Changing a minibinder against a PilZ domain

The surface this binder covers is a stretch of beta strands and neighbouring loops on a PilZ domain-containing protein from Phycisphaerae. Leucines lie there among arginines and other polar side chains. The binder, a helical protein of 77 residues, meets it mainly through its first two helices.

Target sequence: MNIAQIEAPVAPQVLGRPIDRDRRRETRKPMQNKATVTLLDGPNAGQAHEILTRDLSFSGVSFLLKVEMAVGHTCRIVVQNGLRAETHFAEVVRSRPLSNGKFEMIVHFRKSA

Starting binder: SREEEERLAENYAFWFKEYGDPEDFLRYLLDDDSEEELEELREALRRYRGKKYRKDKPELLRVVEEALRRKREEANQ

The two are predicted to dock like this:
Amino acid sequence: MNIAQIEAPVAPQVLGRPIDRDRRRETRKPMQNKATVTLLDGPNAGQAHEILTRDLSFSGVSFLLKVEMAVGHTCRIVVQNGLRAETHFAEVVRSRPLSNGKFEMIVHFRKSA
Amino acid sequence: SREEEERLAENYAFWFKEYGDPEDFLRYLLDDDSEEELEELREALRRYRGKKYRKDKPELLRVVEEALRRKREEANQ
Repeated sequence: MNIAQIEAPVAPQVLGRPIDRDRRRETRKPMQNKATVTLLDGPNAGQAHEILTRDLSFSGVSFLLKVEMAVGHTCRIVVQNGLRAETHFAEVVRSRPLSNGKFEMIVHFRKSA
Repeated sequence: SREEEERLAENYAFWFKEYGDPEDFLRYLLDDDSEEELEELREALRRYRGKKYRKDKPELLRVVEEALRRKREEANQ
């Protein structure tokens, strides 16, 4: 079961006055969103991968891939947030191989190139 | 709430399985959690009664307890 089917309300907080995180530390991380990552650089450029996000924030996201992206390579990420899809351009800032052959990717969002 | 606790337990159980190796999970995911967050996760896992991750619960609890032990040792240094 690689896709968690938890119907969590994972919409980012976009309020002008965010809820106090200390009083809401119970909101639990990591939260999962469905996303499609399209690789834009490197030997796997053009590949699209369906993933679940880990540690999604306004500045970046982490996820696992079966292929490695190198640091500095770019991707386009379309994140499903409830009924909305949000598109981000992102750059890999860390790639870490796991013992099971997958790669932990940490990417930071960039303005469109 | 009880629903939020179940979601927390299932979310961590999902990633526990996705990382595959308990040490990778501990070092790369749990290490960023605070002692308080780890204690909350432990309690959520202890209360977890869902069928989806029932078989994973004992090992995941042991890994979370090891993360707590490591975090507490760090606080003593």

Every structure and every verdict on binding here is computed rather than measured. Each mutant is made from and compared with the baseline, the best design so far, which at first is the starting binder.

Would you estimate that changing the binder's Glu18 to Gln and Tyr19 to Phe improves, impairs or maintains binding? It is predicted to impair binding greatly. In the baseline, Glu18 forms a salt bridge with target Lys102, while Tyr19 hydrogen-bonds to target Arg54 and Glu104 and rests against Leu64 and Leu98. The mutant cannot be placed reliably on the target. Losing the charge, the hydroxyl or both could be responsible.

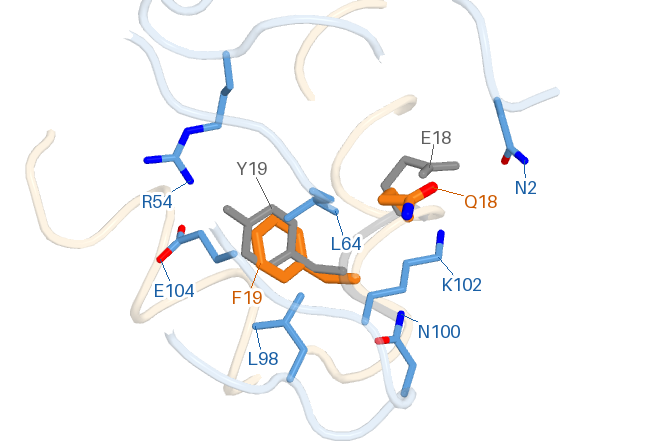
Glu18 to Gln and Tyr19 to Phe, overlaid on the earlier pose, with old side chains gray, new ones orange and target residues, including Arg54, Lys102 and Glu104, blue. Each close-up shows one of several predicted models, with close polar atoms joined by dashes; the discussion ignores those that don't recur across predictions.

Could Tyr19 to Arg cost the binder some of its grip on the target? Yes, the predicted grip loosens sharply, and no dependable pose emerges. Arginine can donate hydrogen bonds, but it probably makes a poor substitute for a ring lying against leucines, and it would bring a positive charge close to target Arg54.

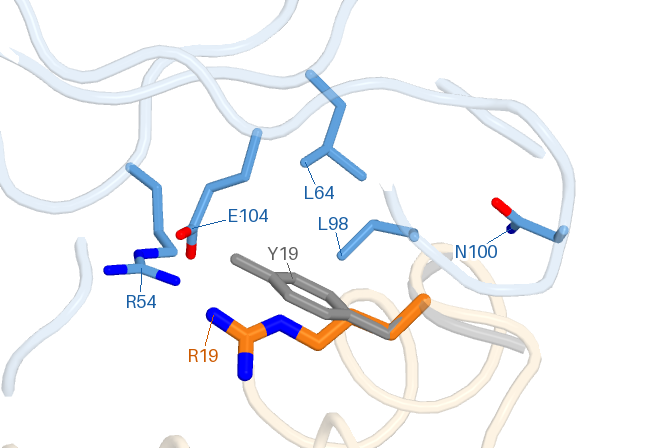
Tyr19 to Arg, overlaid on the earlier pose among target Arg54, Leu64, Leu98 and Glu104.

Trp15 to Glu with Glu36 to Tyr: keep or toss, binding-wise? Toss; modelled binding worsens. Trp15, in the first helix, spreads across target Gln32, Leu52, Thr53, Arg54 and Leu64. Glutamate reaches only Arg54, making a salt bridge, and the binder shifts. Position 36, in the third helix, has no lasting contact either way, so the likelier explanation is that a charge pair cannot replace the broad ring.

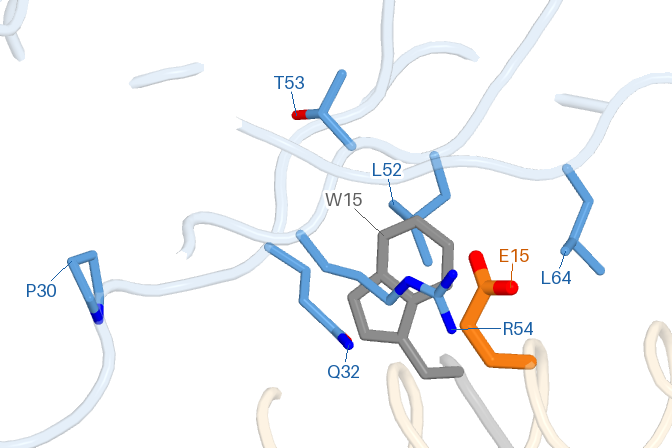
Trp15 to Glu beside target Gln32, Leu52, Thr53, Arg54 and Leu64.

Do Phe14 to Gln and Trp15 to Ser together improve, impair or maintain binding? The prediction is a large impairment. Both rings lie against target Gln32 and Leu52 in the baseline. Gln14 keeps only Leu52, and little Ser15 scarcely reaches either. The binder moves, breaking the links from its Glu18 to target Lys102 and its Tyr19 to target Arg54. The aromatic pair may therefore help position its neighbours.

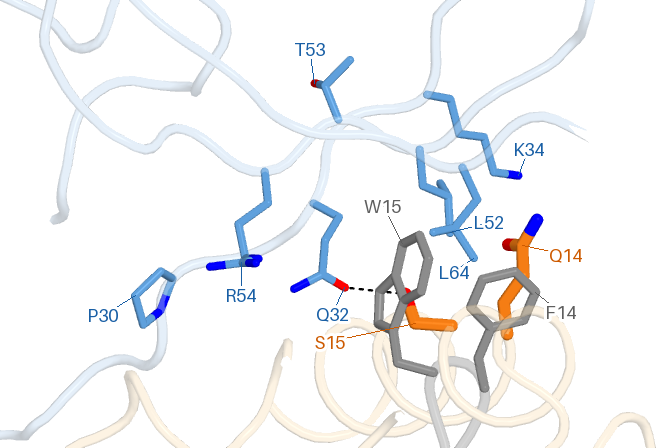
Phe14 to Gln and Trp15 to Ser near target Gln32, Leu52 and Arg54.

Could Arg7 to Leu with Tyr28 to Gln weaken the binder's hold? Yes, the computed hold is far weaker, and the mutant's placement is uncertain. Arg7 only grazes target Met31, whereas Tyr28, in the second helix, leans on target Arg96 and Leu98. That makes the lost ring the stronger suspect, though neither change is tested alone.

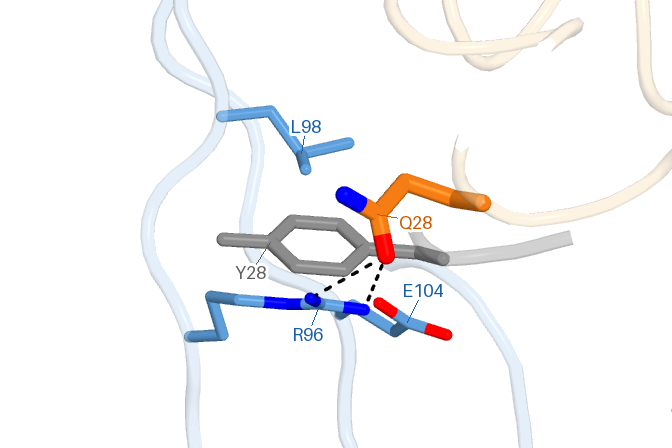
Tyr28 to Gln with target Arg96, Leu98 and Glu104.

Asp24 to Glu with Asn76 to Ala: keep or toss? Keep; predicted binding improves, and this becomes the baseline. In the second helix, Asp24 touches target Leu98 and hydrogen-bonds to the side chain and backbone of Ser99. Glutamate, one carbon longer, does the same and also nestles against Ser99. The pose shifts, giving up the salt bridge from binder Glu40 to target Arg28. Position 76 makes no stable contact, but the gain can only be credited to the pair.

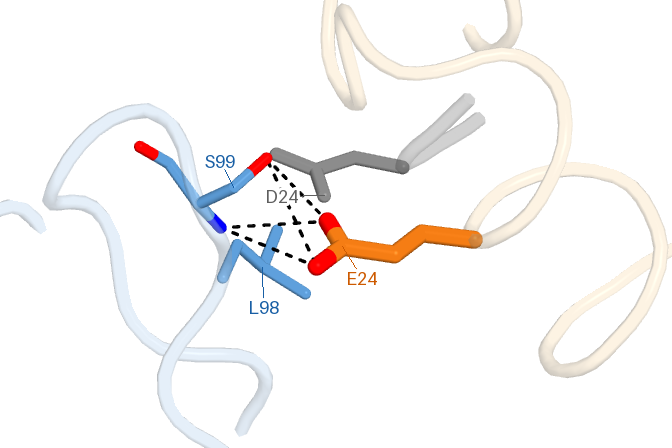
Asp24 to Glu beside target Leu98 and Ser99.

What is your estimate for Glu4 to Tyr: better, worse or unchanged binding? Better, by prediction, and the change is carried forward. Glu4, near the start of the first helix, has no regular partner, while tyrosine settles against target Pro30. Aromatic rings often pair well with proline, which plausibly explains the gain. The binder also resettles, bringing its Arg27 against target Arg96 and moving its Tyr28 over to target Arg54.

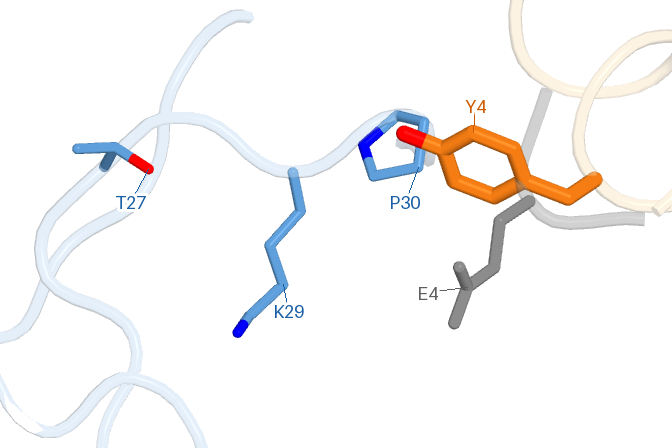
Glu4 to Tyr near target Thr27, Lys29 and Pro30.

Might Trp15 to Phe with Arg27 to Trp cost the binder some grip? Yes, the modelled grip loosens a great deal. Of the tryptophan's broad footprint, phenylalanine retains only target Arg54, and binder Tyr19 loses its hydrogen bond to that residue. Trp27 removes a positive charge from beside target Arg96, but loses the contact too. A smaller ring at position 15 seems insufficient, although Trp27 may share the blame.

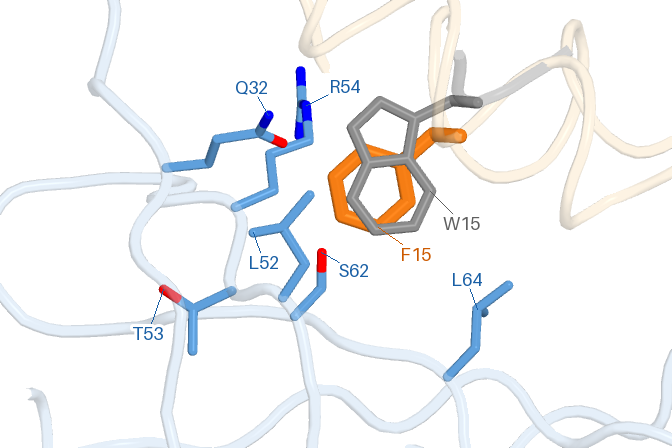
Trp15 to Phe among target Gln32, Leu52, Thr53, Arg54 and Leu64.

Arg7 to Lys: keep or toss, as far as binding goes? Either; predicted binding is about the same, and the baseline keeps arginine. Arg7 brushes target Pro30 and Met31, while lysine sits more fully against Pro30. Both are long and positive, and the closer contact apparently adds little.

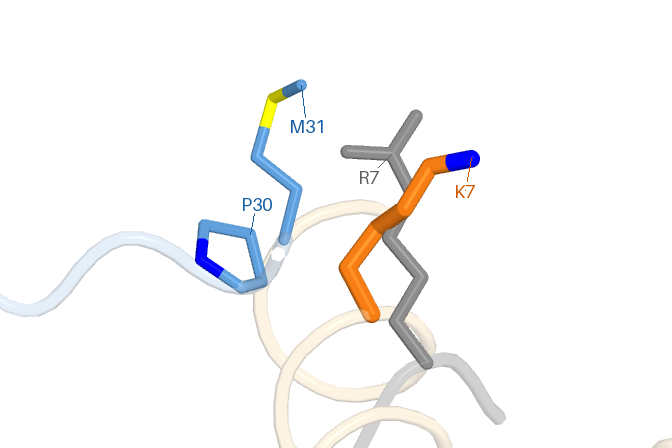
Arg7 to Lys beside target Pro30 and Met31.

Would Tyr12 to Lys, along with the binder's own Arg54 to Ala, improve, impair or maintain binding? It is expected to improve, and both changes join the baseline. Tyr12 hydrogen-bonds to target Arg28, whereas lysine finds no lasting partner. The hydrogen bond from binder Asn11 to target Gln32 also goes, and binder position 54, in the fourth helix, has no regular contact before or after. The contacts do not explain this gain.

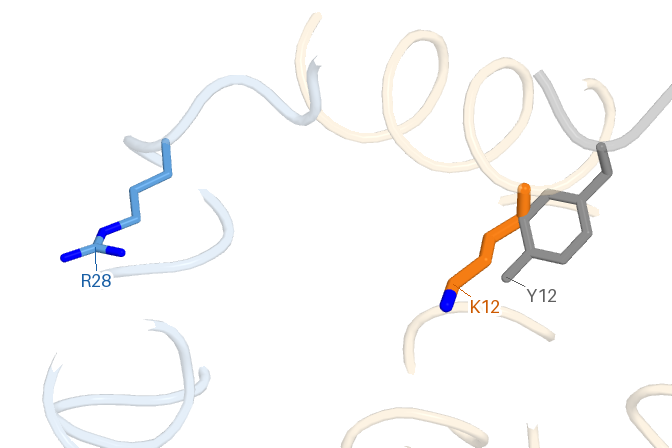
Tyr12 to Lys with target Arg28.

Could Arg7 to Trp with Asp31 to Gln loosen the binder's grip? Yes, the predicted loss is large. In this baseline Arg7 rests on target Pro30, and Asp31, in the second helix, forms a salt bridge with target Arg94. Neither replacement engages the target, and binder Tyr4 and Asn11 come away from Pro30. The bulky ring may displace the first helix, the neutral amide may release the second, or both.

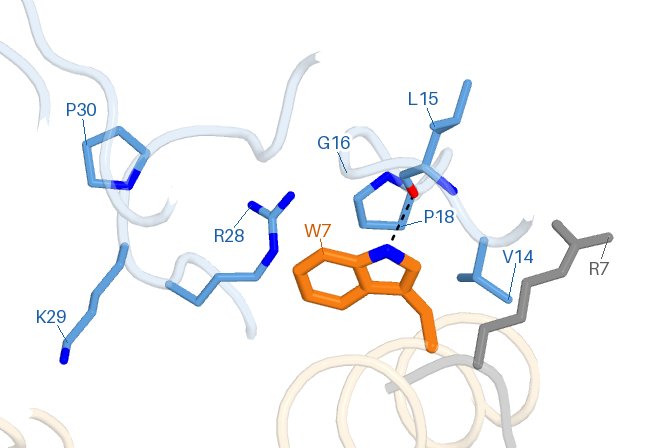
Arg7 to Trp with target residues including Arg28, Lys29 and Pro30.

Arg7 to Gln with Asp32 to Tyr: keep or toss? Toss; computed binding worsens. Binder Asp32 has a salt bridge to target Arg54 and a backbone hydrogen bond to target Arg17, though it lies near the target's negative Asp55. Tyrosine trades these for contact with target Asp55 and Ile106, while Gln7 only skims Pro30. The salt bridge may be worth more than the new packing, but the two changes are not separated.

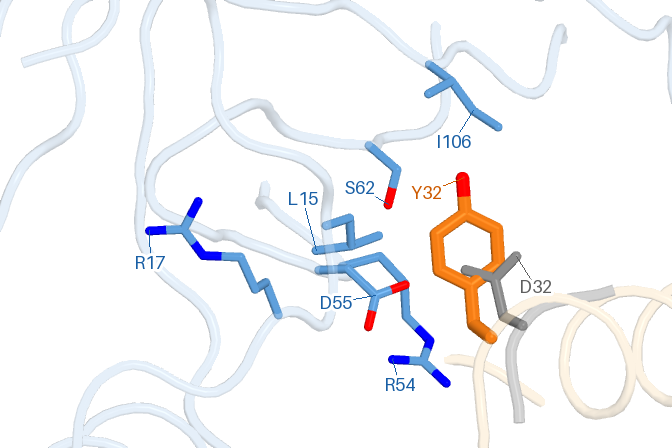
Asp32 to Tyr among target Arg17, Arg54, Asp55 and Ile106.

Do you expect Glu35 to Leu with Leu68 to Ile to improve, impair or maintain binding? The pair is predicted to impair it. These positions, in the third and fourth helices, make no sustained target contact in either form. The pose shifts, with binder Arg7 leaving target Pro30 and binder Arg27 leaving target Arg96, so any effect is presumably indirect.

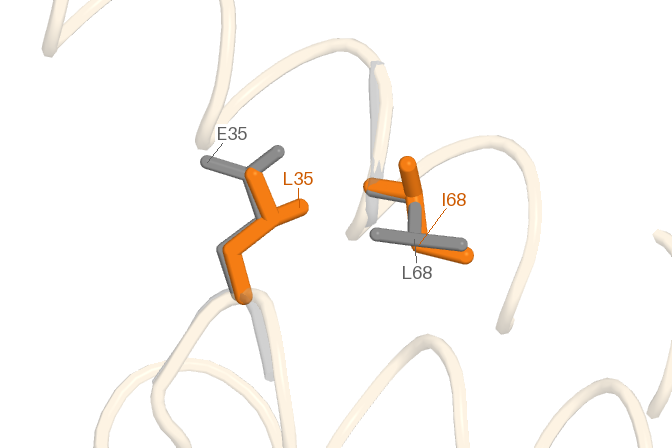
Glu35 to Leu and Leu68 to Ile, with the old binder overlaid on the new pose and no target residue near enough to draw.

Could Asn11 to Tyr with Tyr19 to Phe cost the binder some grip? Yes, the modelled grip is much looser, and no trustworthy pose is found. In the baseline, Asn11 lies against target Pro30, and Tyr19 hydrogen-bonds to target Arg54 and Glu104. Phenylalanine keeps the ring but lacks the hydroxyl for those bonds. That is a likely cause, though the larger side chain at position 11 could also interfere.

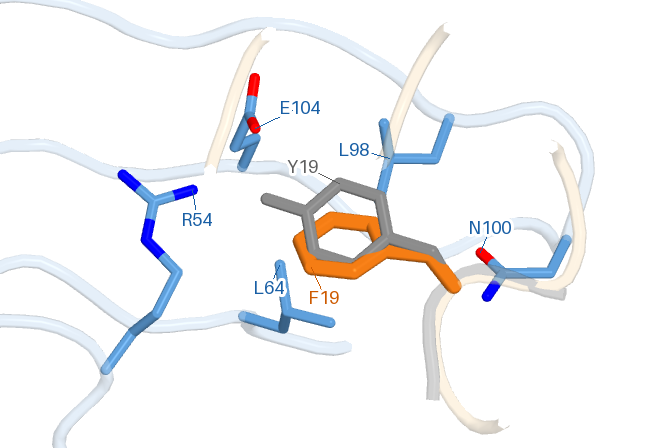
Tyr19 to Phe, overlaid on the earlier pose among target Arg54, Leu64, Leu98, Asn100 and Glu104.

Arg7 to Lys, made on the present baseline: keep or toss? Either; predicted binding stays much as before, and the baseline stands. Lysine gives up the arginine's contact with target Pro30 and just grazes Thr27, suggesting that this position's contact with the proline is dispensable.

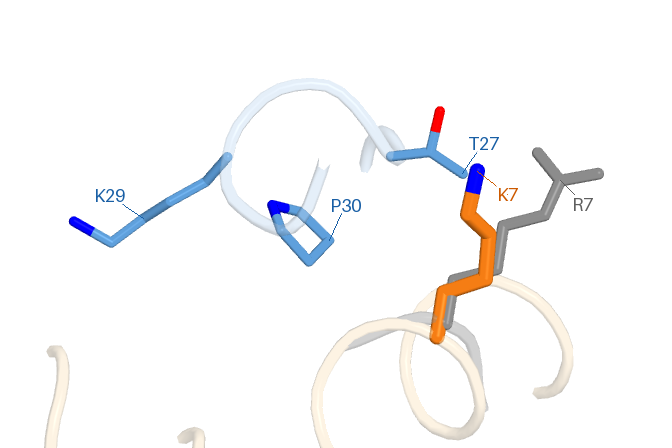
Arg7 to Lys near target Thr27, Lys29 and Pro30.

Would you estimate that Glu59 to Ala improves, impairs or maintains binding? It is computed to impair it. Neither side chain at this fourth-helix position has a regular partner on the target. Yet the binder moves, its Trp15 leaving target Gln32 and its Arg27 leaving target Arg96. No direct contact accounts for the loss, which may arise within the binder's own fold.

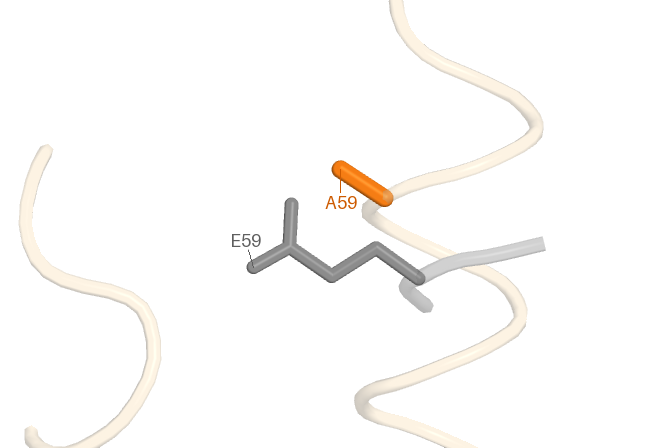
Glu59 to Ala, with no target residue near enough to draw.

Could Leu68 to Ile, on its own, weaken the binder's hold? Yes, the predicted hold is far weaker. Position 68 makes no lasting target contact before or after, but again binder Trp15 parts from target Gln32 and binder Arg27 from target Arg96. Isoleucine branches closer to the backbone than leucine and may disturb how the helices fit together. The contacts do not explain why the loss is smaller alongside Glu35 to Leu.

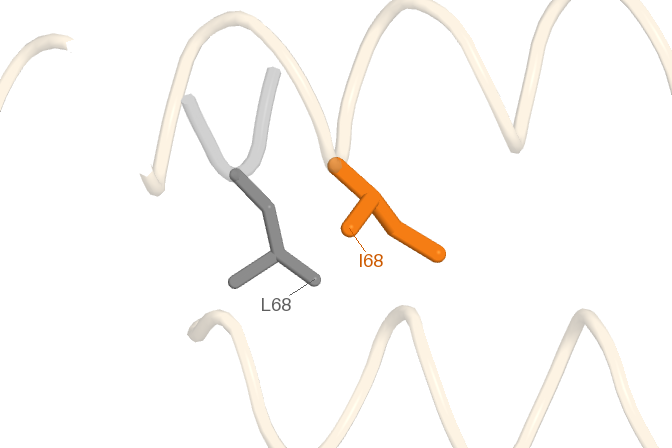
Leu68 to Ile, with no target residue within drawing distance.

Tyr4 to Glu with Tyr19 to Phe: keep or toss, binding-wise? Toss; modelled binding worsens greatly, and the mutant has no reliable placement. One change removes the ring resting on target Glu26 and Pro30, the other the hydroxyl that bonds to target Arg54 and Glu104. Both may matter. All three mutants carrying Phe19 fare this badly, which points to the hydroxyl, although each carries another change too.

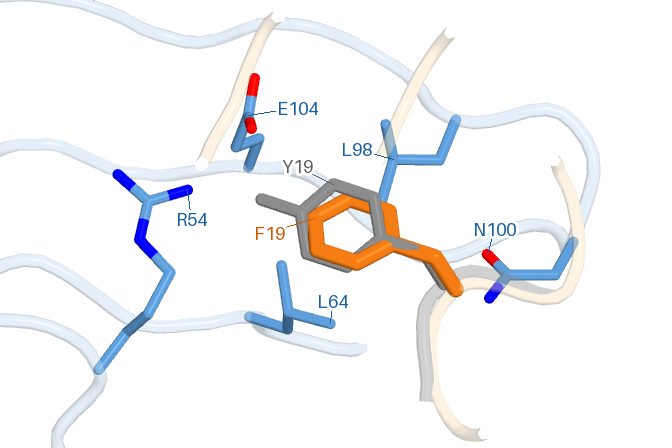
Tyr19 to Phe, laid over the earlier pose beside target Arg54, Leu64, Leu98 and Glu104.

Do Glu24 to Asp and Ser34 to Thr improve, impair or maintain binding? They are expected roughly to maintain it, so the baseline stays. Aspartate keeps the contact with target Leu98 and the hydrogen bonds to Ser99, and adds a backbone hydrogen bond with target Arg96. It no longer nestles against Ser99, but binder Asp21 does so as the pose shifts, perhaps compensating. Loop position 34 has no regular target contact either way.

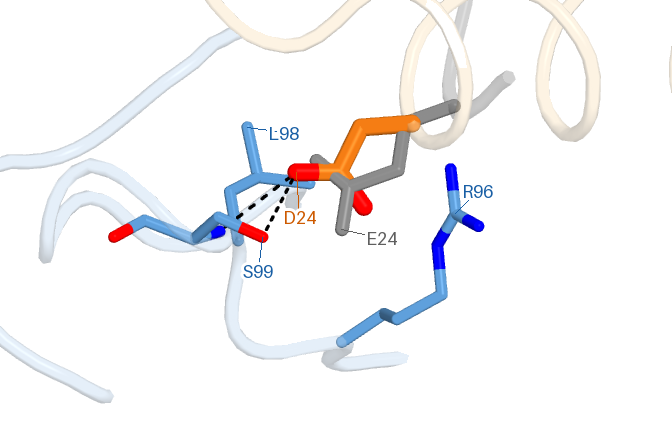
Glu24 to Asp beside target Arg96, Leu98 and Ser99.

The best design overall carries Glu4 to Tyr, Tyr12 to Lys, Asp24 to Glu, Arg54 to Ala and Asn76 to Ala. It is predicted to bind far better than the starting binder, and its interface is modelled with confidence.

Final binder: SREYEERLAENKAFWFKEYGDPEEFLRYLLDDDSEEELEELREALRRYRGKKYAKDKPELLRVVEEALRRKREEAAQ

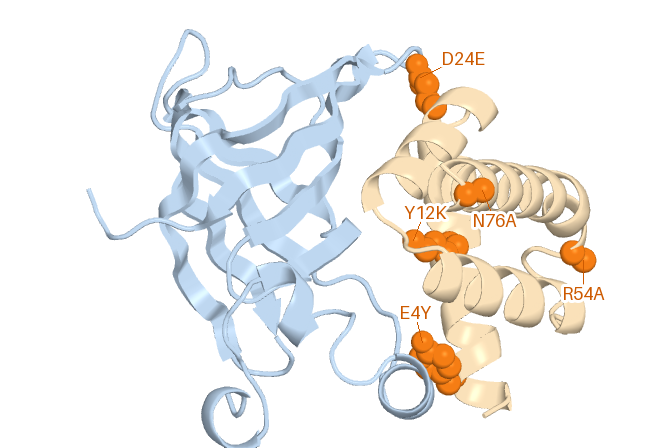
The whole final complex, with the target pale blue, the binder pale orange and the side chains that differ from the start as orange spheres.

Against this target, the predictions favor an aromatic face on the binder's first helix. Trp15, with Phe14 beside it, covers the patch around target Gln32 and Leu52. Tyr19 offers a ring to target Leu64 and Leu98 and a hydroxyl to target Arg54 and Glu104, while Tyr4 extends the interface to target Pro30. On the second helix, Tyr28 meets target Arg54 and Asp55.

Around these rings, the favored design places acids: binder Glu18 for target Lys102, Asp31 for target Arg94 and Asp32 for target Arg54, though none is tested alone. Either acid appears to serve at position 24, beside target Ser99, and either arginine or lysine at position 7. The predictions discourage shrinking Trp15, replacing Tyr19 or Tyr28, and neutralizing those salt bridges, mostly on the evidence of paired changes. They also favor leaving binder Glu59 and Leu68 alone, since even a change away from the interface can weaken modelled binding.